The target is a DUF3189 domain-containing protein from Clostridia.

Target sequence: MKVIYSCYWGSYLAVVAASLHLELIDVNKYNKNDILSLRLFNKISDMELGELFFIGIDDKKSEIYVMGSKNSGKILEKALKGVAEIYGFGKDSVMLIDLNPYYNILLLLGILLIKRLGLIKTGMKLVLKGIAKNYDKIIKKVQCVKAEPIYEGNKQEVNR

Starting minibinder sequence: MKHLSRKSRAFLEALREAAKTDPFVRRRLDAILAENPTDEQYQMLIRQGKSALEIFFPPGQKDADADAVNV

The predicted pose of the binder on its target:
């Protein structure tokens, strides 16, 4: 199974969610230094939007990826499921999780400072505060993803 | 369309040509066209296709059908 966490830029919310999924960071307590140490955090450029970045493999042998998609997650999901079919995999071998609803003003302002103004230190403080504000919501979303029957390897799908 | 870049038009032409002989490529092409993508969305689809090739066919695994996704 391939799980893709997606957000506007890919390198903030999606990296955090993928890392929570893989338990690379603490699911019970926010720690900004752990987030700053994540390999792809703040490292995906606008020229790399749409590209799938491998993060790791979980205990269910699912492959975890991140992708930046702006607001185009739906078309990118449909297209990726089509690629899976071309290569002989089922459409349910791929799951895309859209994290765009988890942006907030602090996170958006911090990203703008980093990407438009080059104010990396100030912008990163705001990004980390923005992530902290929604951290519990992101954790709950990742827990919901792990509880889905498709992710748990449950093969009893509704007739399609 | 006049607002698609040369790279995006080349991508579409490659898909149209492959779709003549591969029904799964035809389905992918039809699904893409139904969304009426912008040029930026085509650029993301091209990057996704390149990444997807590596994801479904990692190094040390060969599949002759992999050339049907010409990105």
């Amino acid at each position: 199974m391939k799980v893709i966490y997606s957000c506007y830029w890919g390198s903030y919310l999606a990296v955090v969610a993928a890392s929570l999924h893989l338990e690379l960071i603490d699911v019970n307590k926010y720690n900004k230094n752990d987030i700053l140490s994540l390999r792809l955090f703040n490292k995906i450029s606008d020229m790399e939007l749409g590209e799938l970045f491998f993060i790791g493999i979980d205990d269910k042998k699912s492959e975890i990826y991140v992708m930046g998609s702006k607001n185009s997650g739906k078309i990118l999901e449909k297209a990726l499921k089509g690629v899976a079919e071309i290569y002989g995999f089922g459409k349910d071998s791929v799951m895309l999780i859209d994290l765009n609803p988890y942006y907030n003003i602090l996170l958006l302002l911090g990203i703008l400072l980093i990407k438009r103004l080059g104010l990396i230190k100030t912008g990163m403080k705001l990004v980390l505060k923005g992530i902290a504000k929604n951290y519990d919501k992101i954790i709950k979303k990742v827990q919901c993803v792990k509880a889905e029957p498709i992710y748990e390897g449950n093969k009893q799908e509704v007739n399609r | 369309m006049k607002h698609l870049s040369r790279k995006s038009r080349a991508f579409l032409e490659a898909l149209r040509e492959a779709a003549k002989t591969d029904p799964f490529v035809r389905r992918r092409l039809d699904a893409i066209l139904a969304e009426n993508p912008t040029d930026e969305q085509y650029q993301m689809l091209i990057r996704q296709g390149k990444s997807a090739l590596e994801i479904f066919f990692p190094p040390g695994q060969k599949d002759a059908d992999a050339d049907a996704v010409n990105v």

All structures, and the effect of every edit, come from computational prediction rather than measurement.

## Variant 1: Phe56→Gln

With Phe56→Gln in helix 3 of the binder, predicted binding is essentially unchanged. The phenyl ring lies against the target's Lys2, Val83, Ala84, Tyr87 and Phe89, whereas glutamine finds no lasting partner. The contacts do not explain why losing so much packing costs so little. The starting design remains the current lead.

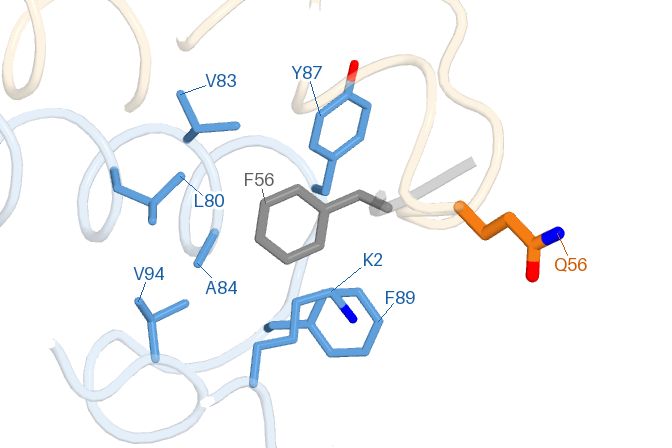
Phe56→Gln, with the old side chain in gray, the new one in orange, and target residues including Lys2, Val83, Tyr87 and Phe89 in blue. The close-ups each come from a single predicted structure, whose polar contacts are dashed; the description keeps to bonds found in a majority of the models.

## Variant 2: Pro37→Ile

Pro37→Ile, in the loop between binder helices 2 and 3, is predicted to impair binding. Proline rests on the target's Ile75, but the variant cannot be placed reliably on the target. Since isoleucine is also nonpolar, the missing property may be proline's restraint on the shape of the loop.

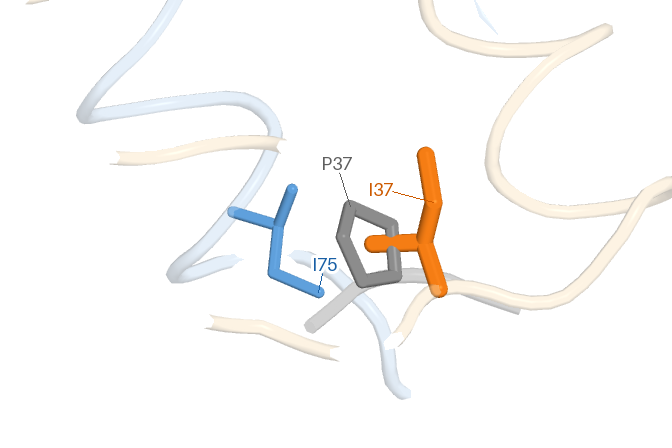
Pro37→Ile beside the target's Ile75.

## Variant 3: Gln48→Asn

Gln48→Asn in helix 3 ranks about level with the current lead and is not kept. Glutamine hydrogen-bonds to the target backbone at Leu76 and Leu80, while its main chain bonds to that of Gly50. The shorter asparagine retains only a bond to Gly50 but still touches both leucines, which may be enough.

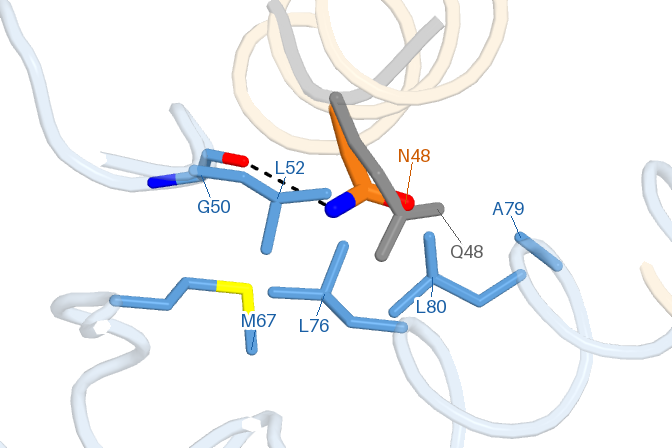
Gln48→Asn among target residues including Gly50, Leu76 and Leu80.

## Variant 4: Gln41→Ile

Gln41→Ile, early in helix 3, makes no appreciable difference to predicted binding. A hydrogen bond to the target's Ser72 gives way to nonpolar contact with its Ile75, which in turn loses touch with the binder's Pro37. Gains and losses plausibly cancel, and Gln41 stays.

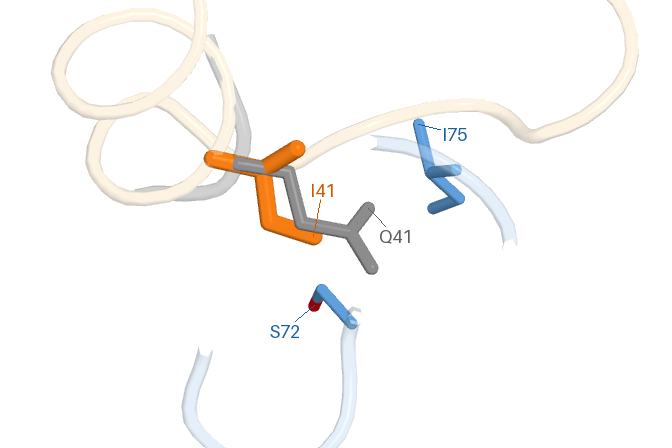
Gln41→Ile with Ser72 and Ile75 of the target.

## Variant 5: Gln48→Tyr/Ser51→Lys

Predicted binding is much weaker with Gln48→Tyr/Ser51→Lys. In the current lead, these helix 3 residues both hydrogen-bond to the target backbone, Gln48 at Gly50, Leu76 and Leu80, and Ser51 at Leu52. The variant has no dependable binding mode. A bulky ring and a long cation may not fit where the chains approach so closely, though their effects cannot be separated.

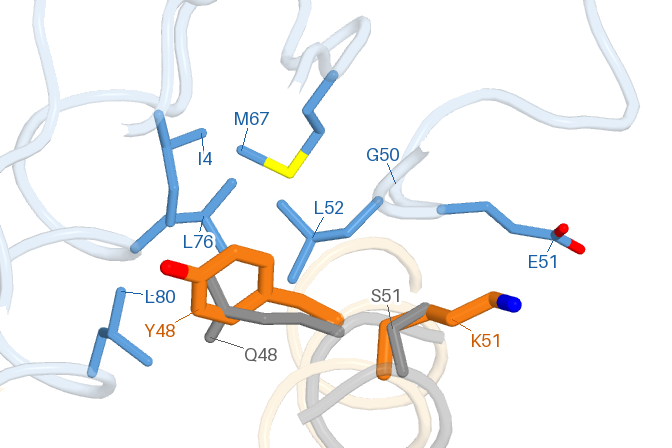
Gln48→Tyr/Ser51→Lys near the target's Gly50, Leu52, Leu76 and Leu80.

## Variant 6: Gln48→Val/Ser51→His

Gln48→Val/Ser51→His ranks lower than the current lead, and its position on the target is uncertain. Valine lacks the amide with which glutamine reaches the target backbone, and histidine needs more room than serine beside the target's Leu52. Either edit could be responsible, and neither is kept.

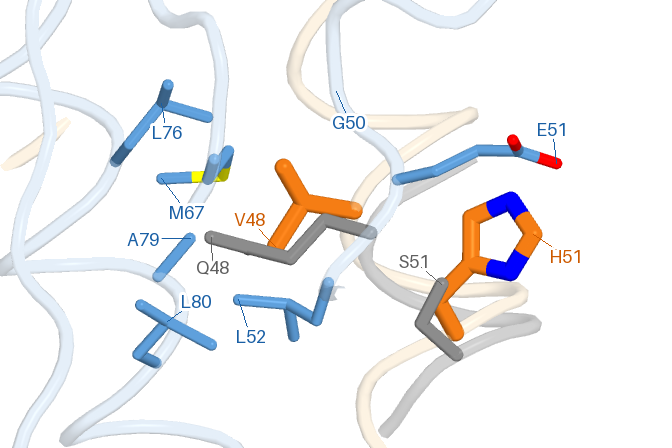
Gln48→Val/Ser51→His with target residues including Gly50, Leu52, Leu76 and Leu80.

## Variant 7: Phe24→Tyr/Met44→Arg

Phe24→Tyr/Met44→Arg greatly reduces predicted binding and leaves no trustworthy model of the complex. In the current lead, Phe24 of helix 2 touches the target's Glu85 and Ile86, while Met44 of helix 3 nestles among its Leu49, Gly50, Ser69 and Leu76. Forcing a charge between those leucines is a plausible cause, although this pair does not isolate it.

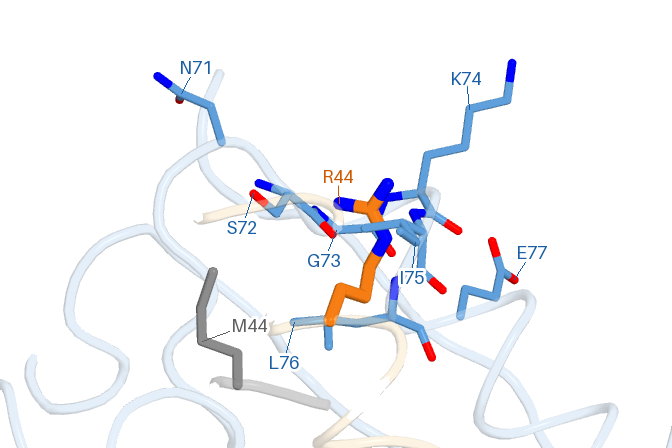
Met44→Arg, with the variant superimposed on the earlier design's pose, near target residues including Ser72, Ile75 and Leu76.

## Variant 8: Arg28→Tyr/Asp65→Phe

With Arg28→Tyr/Asp65→Phe, predicted binding is much stronger. In helix 2, tyrosine keeps arginine's contacts with the target's Gly82, Val83 and Ile86 and adds Ala79. In helix 4, aspartate has no regular partner, but phenylalanine reaches the target's Val83, Ile86 and Tyr87.

Both rings thus cover a largely nonpolar face of one target helix, which probably suits them better than it suits charged groups. This comparison cannot divide the credit between them. The variant becomes the current lead, and both edits are carried forward.

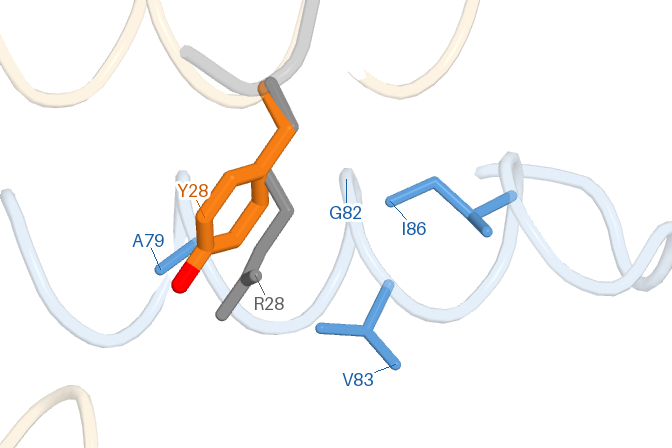
Arg28→Tyr against the target's Ala79, Gly82, Val83 and Ile86.

## Variant 9: Glu54→Arg

Glu54→Arg in helix 3 leaves predicted binding about where it was. Glutamate makes no sustained contact, and arginine only grazes the target's Glu51. Opposite charges that meet so loosely probably contribute little in water, and the edit is set aside.

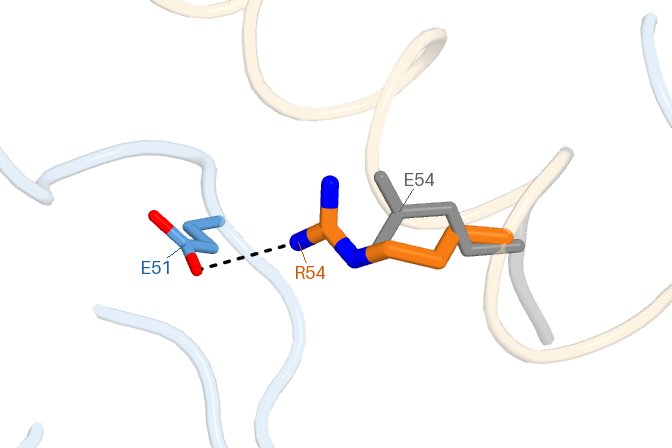
Glu54→Arg near the target's Glu51.

## Variant 10: Phe24→Ser

The Phe24→Ser variant ranks alongside the current lead without replacing it. Serine still touches the target's Ile86 but gives up the ring's contact with Glu85, which now forms a salt bridge with the binder's Arg27. Either the ring contributes little or the ion pair makes up for it.

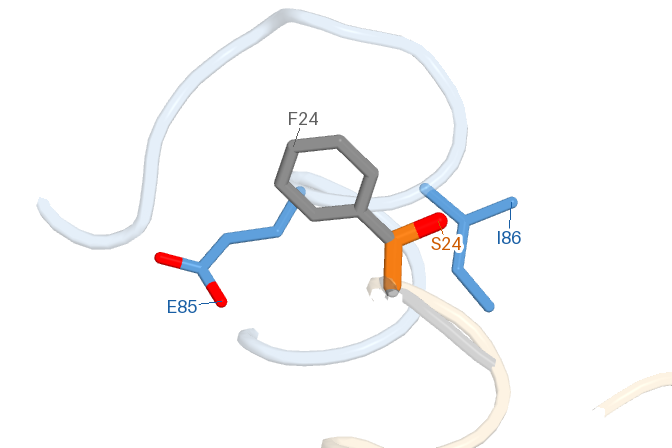
Phe24→Ser beside Glu85 and Ile86 of the target.

## Variant 11: Val25→Glu/Glu35→Asp

Val25→Glu/Glu35→Asp, both in helix 2, is predicted to impair binding severely, and no well-defined complex emerges. In the current lead, Val25 sits against the target's Ile86, while Glu35 touches its Ile75 and forms salt bridges with its Lys74 and Lys78. A carboxylate beside Ile86 could be costly to strip of water, and the shorter aspartate might reach the lysines less well.

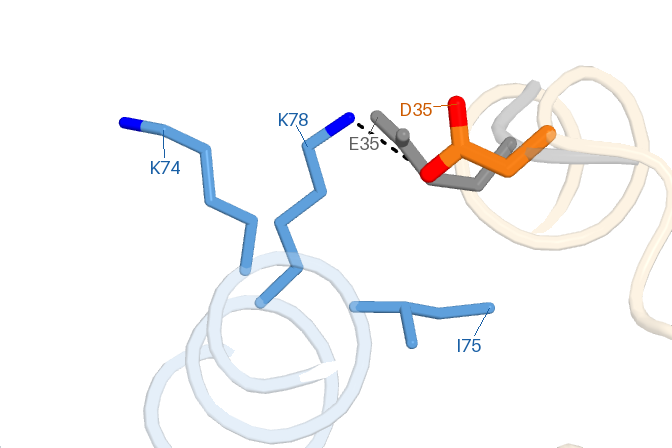
Glu35→Asp with the target's Lys74, Ile75 and Lys78.

## Variant 12: Ala31→Leu/Glu35→Gly

Predicted binding is effectively unchanged by Ala31→Leu/Glu35→Gly in helix 2, so the current lead stands. Leucine leans on the target's Lys78, which alanine only brushes, while glycine forfeits the salt bridges to Lys74 and Lys78. The new packing may offset that loss, or the bridges may be worth little to begin with.

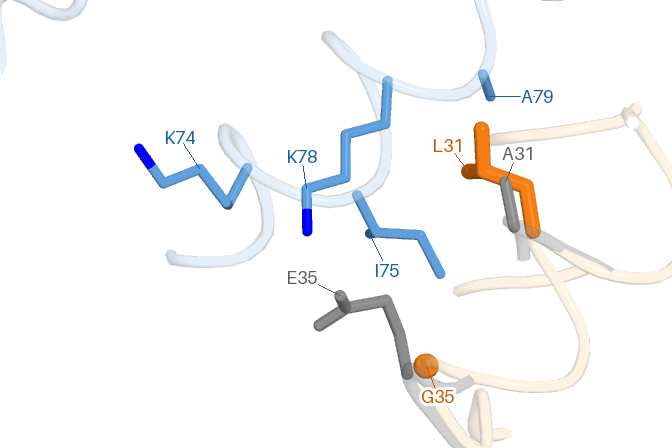
Ala31→Leu/Glu35→Gly alongside the target's Lys74, Ile75, Lys78 and Ala79.

## Variant 13: Tyr28→Trp/Phe56→Ser

Tyr28→Trp/Phe56→Ser ranks about the same as the current lead and is not adopted. Tryptophan covers the same target residues as tyrosine and adds a hydrogen bond to the backbone of Ala79. Serine loses phenylalanine's contact with the target's Leu80 but hydrogen-bonds to its Tyr65 and, through the main chain, its Lys2. Both exchanges appear tolerable, unless one masks the other.

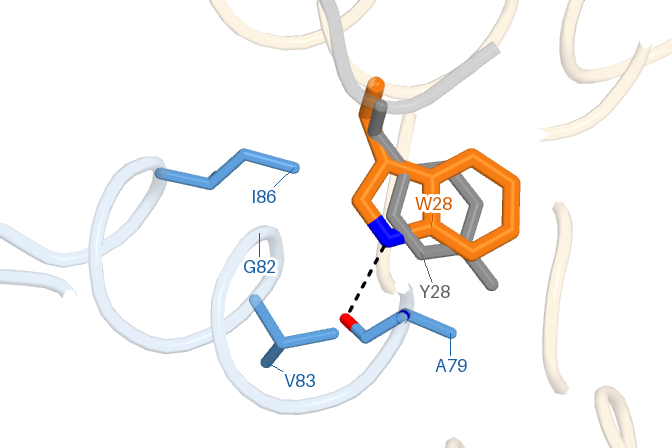
Tyr28→Trp over Ala79, Gly82, Val83 and Ile86 of the target.

## Variant 14: Phe57→Ser

Phe57→Ser, in the loop after helix 3, improves predicted binding. Phenylalanine touches the target's Tyr87 and Phe89, and serine only Tyr87, so the local contacts do not explain the gain. Elsewhere, the binder's Ala52 and Ile55 now meet the target's Val83 and Lys2, respectively, and binder Arg27 pairs with target Glu85. A smaller loop residue may let the helices settle more favorably. This variant becomes the current lead.

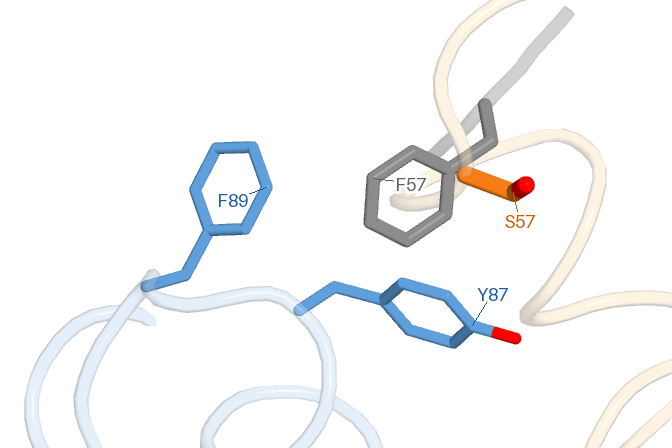
Phe57→Ser next to the target's Tyr87 and Phe89.

## Variant 15: Ser51→Met/Phe65→Val

Predicted binding is reduced by Ser51→Met/Phe65→Val. Methionine still touches the target's Leu52 but lacks serine's hydrogen bond to its backbone. Valine reaches only the target's Ile86, where phenylalanine also spans Val83 and Tyr87. Each edit removes an interaction, so either or both may account for the decline.

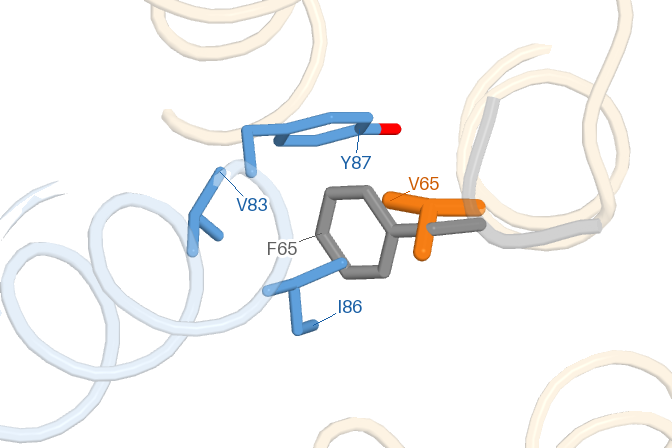
Phe65→Val facing the target's Val83, Ile86 and Tyr87.

## Variant 16: Phe24→Tyr/Glu35→Ala

Phe24→Tyr/Glu35→Ala has no clear effect on predicted binding and is not carried forward. Tyrosine meets the target's Glu85 and Ile86 as phenylalanine does. Alanine keeps contact with the target's Ile75 but loses the lysine salt bridges, which again look dispensable. This tolerance points indirectly to Met44→Arg and Val25→Glu as the more damaging edits in variants 7 and 11.

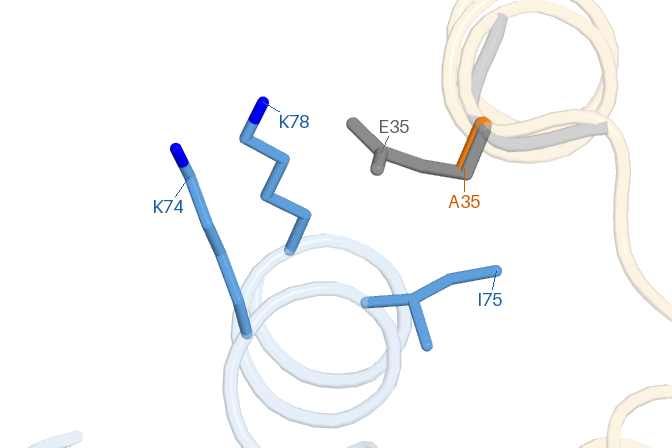
Glu35→Ala near Lys74, Ile75 and Lys78 of the target.

## Variant 17: Ala31→Ser

With Ala31→Ser, predicted binding is about the same, and the current lead is retained. Alanine scarcely reaches the target's Lys78, whereas serine hydrogen-bonds to it through the binder's main chain. Such a bond to a flexible lysine may do little more than replace one to water.

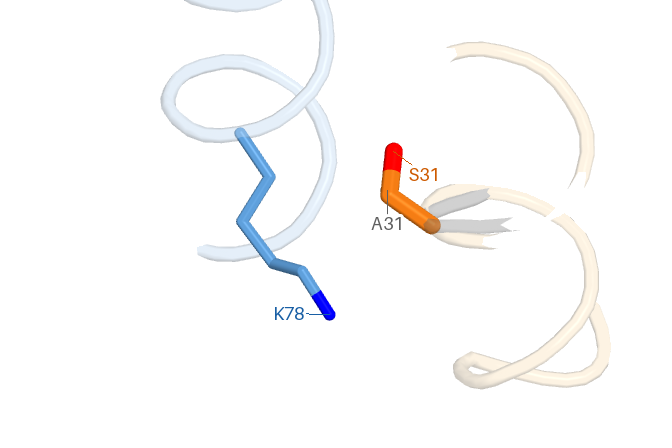
Ala31→Ser beside the target's Lys78.

## Variant 18: Glu35→Lys/Phe65→Ile

Glu35→Lys/Phe65→Ile ranks lower than the current lead. The new lysine touches the target's Ile75 but replaces the salt bridges with a like charge near Lys74 and Lys78. Isoleucine holds on to the target's Ile86 and Tyr87 but misses Val83, as valine does in variant 15. That shared loss suggests the ring's reach matters, although charge repulsion may also contribute.

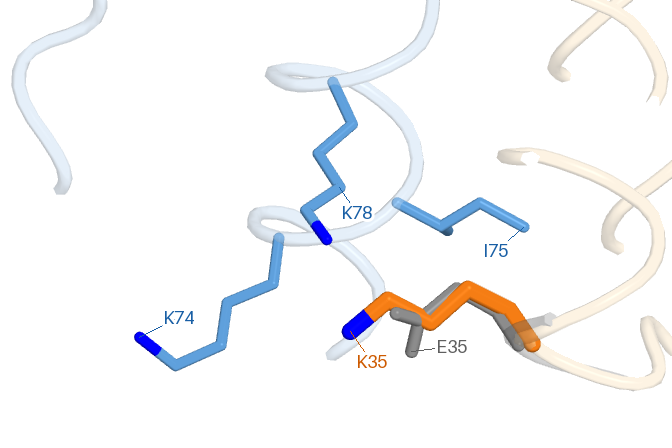
Glu35→Lys opposite the target's Lys74, Ile75 and Lys78.

## Variant 19: Tyr28→Arg

Tyr28→Arg, which restores the starting residue, makes predicted binding far weaker. Arginine still touches the target's Gly82, Val83 and Ile86, but trades packing against Ala79 for a hydrogen bond to its backbone. This single edit shows that Tyr28 matters even with Phe65 present. A broad, uncharged ring probably covers the shallow alanine and glycine surface better than a flexible cation does, which also fits the tolerance of tryptophan.

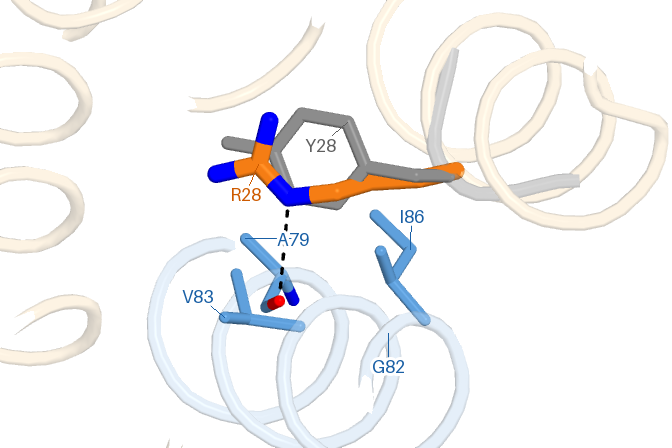
Tyr28→Arg with the target's Ala79, Gly82, Val83 and Ile86.

## The resulting design

The best design overall is variant 14, which carries Arg28→Tyr/Phe57→Ser/Asp65→Phe and ranks far higher than the start, with a confidently predicted interface.

Final sequence: MKHLSRKSRAFLEALREAAKTDPFVRRYLDAILAENPTDEQYQMLIRQGKSALEIFSPPGQKDAFADAVNV

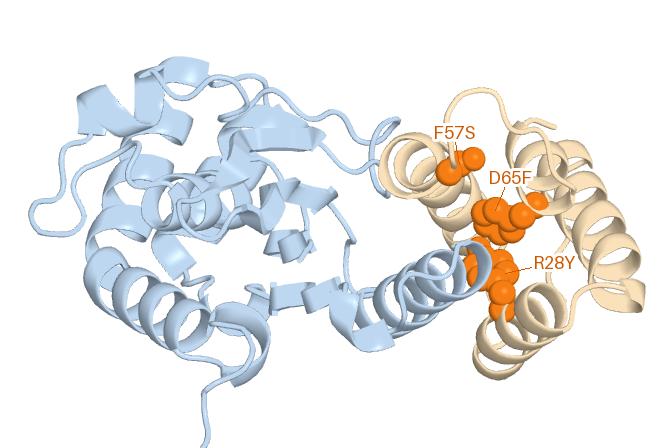
The whole final complex, with the target in pale blue, the binder in pale orange and the side chains that differ from the start as orange spheres.

## What the target asks of a binder

The predictions favor aromatic cover for the target's helical face from Ala79 to Tyr87. The evidence is clearest at binder position 28, where tyrosine far outranks arginine and tryptophan appears acceptable. At position 65, phenylalanine seems preferable to aspartate, valine or isoleucine, though each comparison includes a second edit. In the nearby binder loop, position 57 does better with serine than with phenylalanine.

Along binder helix 3, the favored pattern is a nonpolar Met44 between the target's Leu49 and Leu76, a glutamine or asparagine at 48, and a small Ser51, the last two bonding to the target backbone. The predictions argue against replacing the binder's Pro37 with isoleucine and, on the evidence of paired edits, against charge at 25 or 44 and larger side chains at 51.

Binder positions 24, 31, 41, 54 and 56 tolerate the replacements tried in at least one setting, and Glu35 can give up its salt bridges with little apparent cost. Extra polar contacts around the edge bring no clear gain. Predicted binding appears to rest more on covering the target's nonpolar helical face while preserving the close fit of helix 3 against its backbone.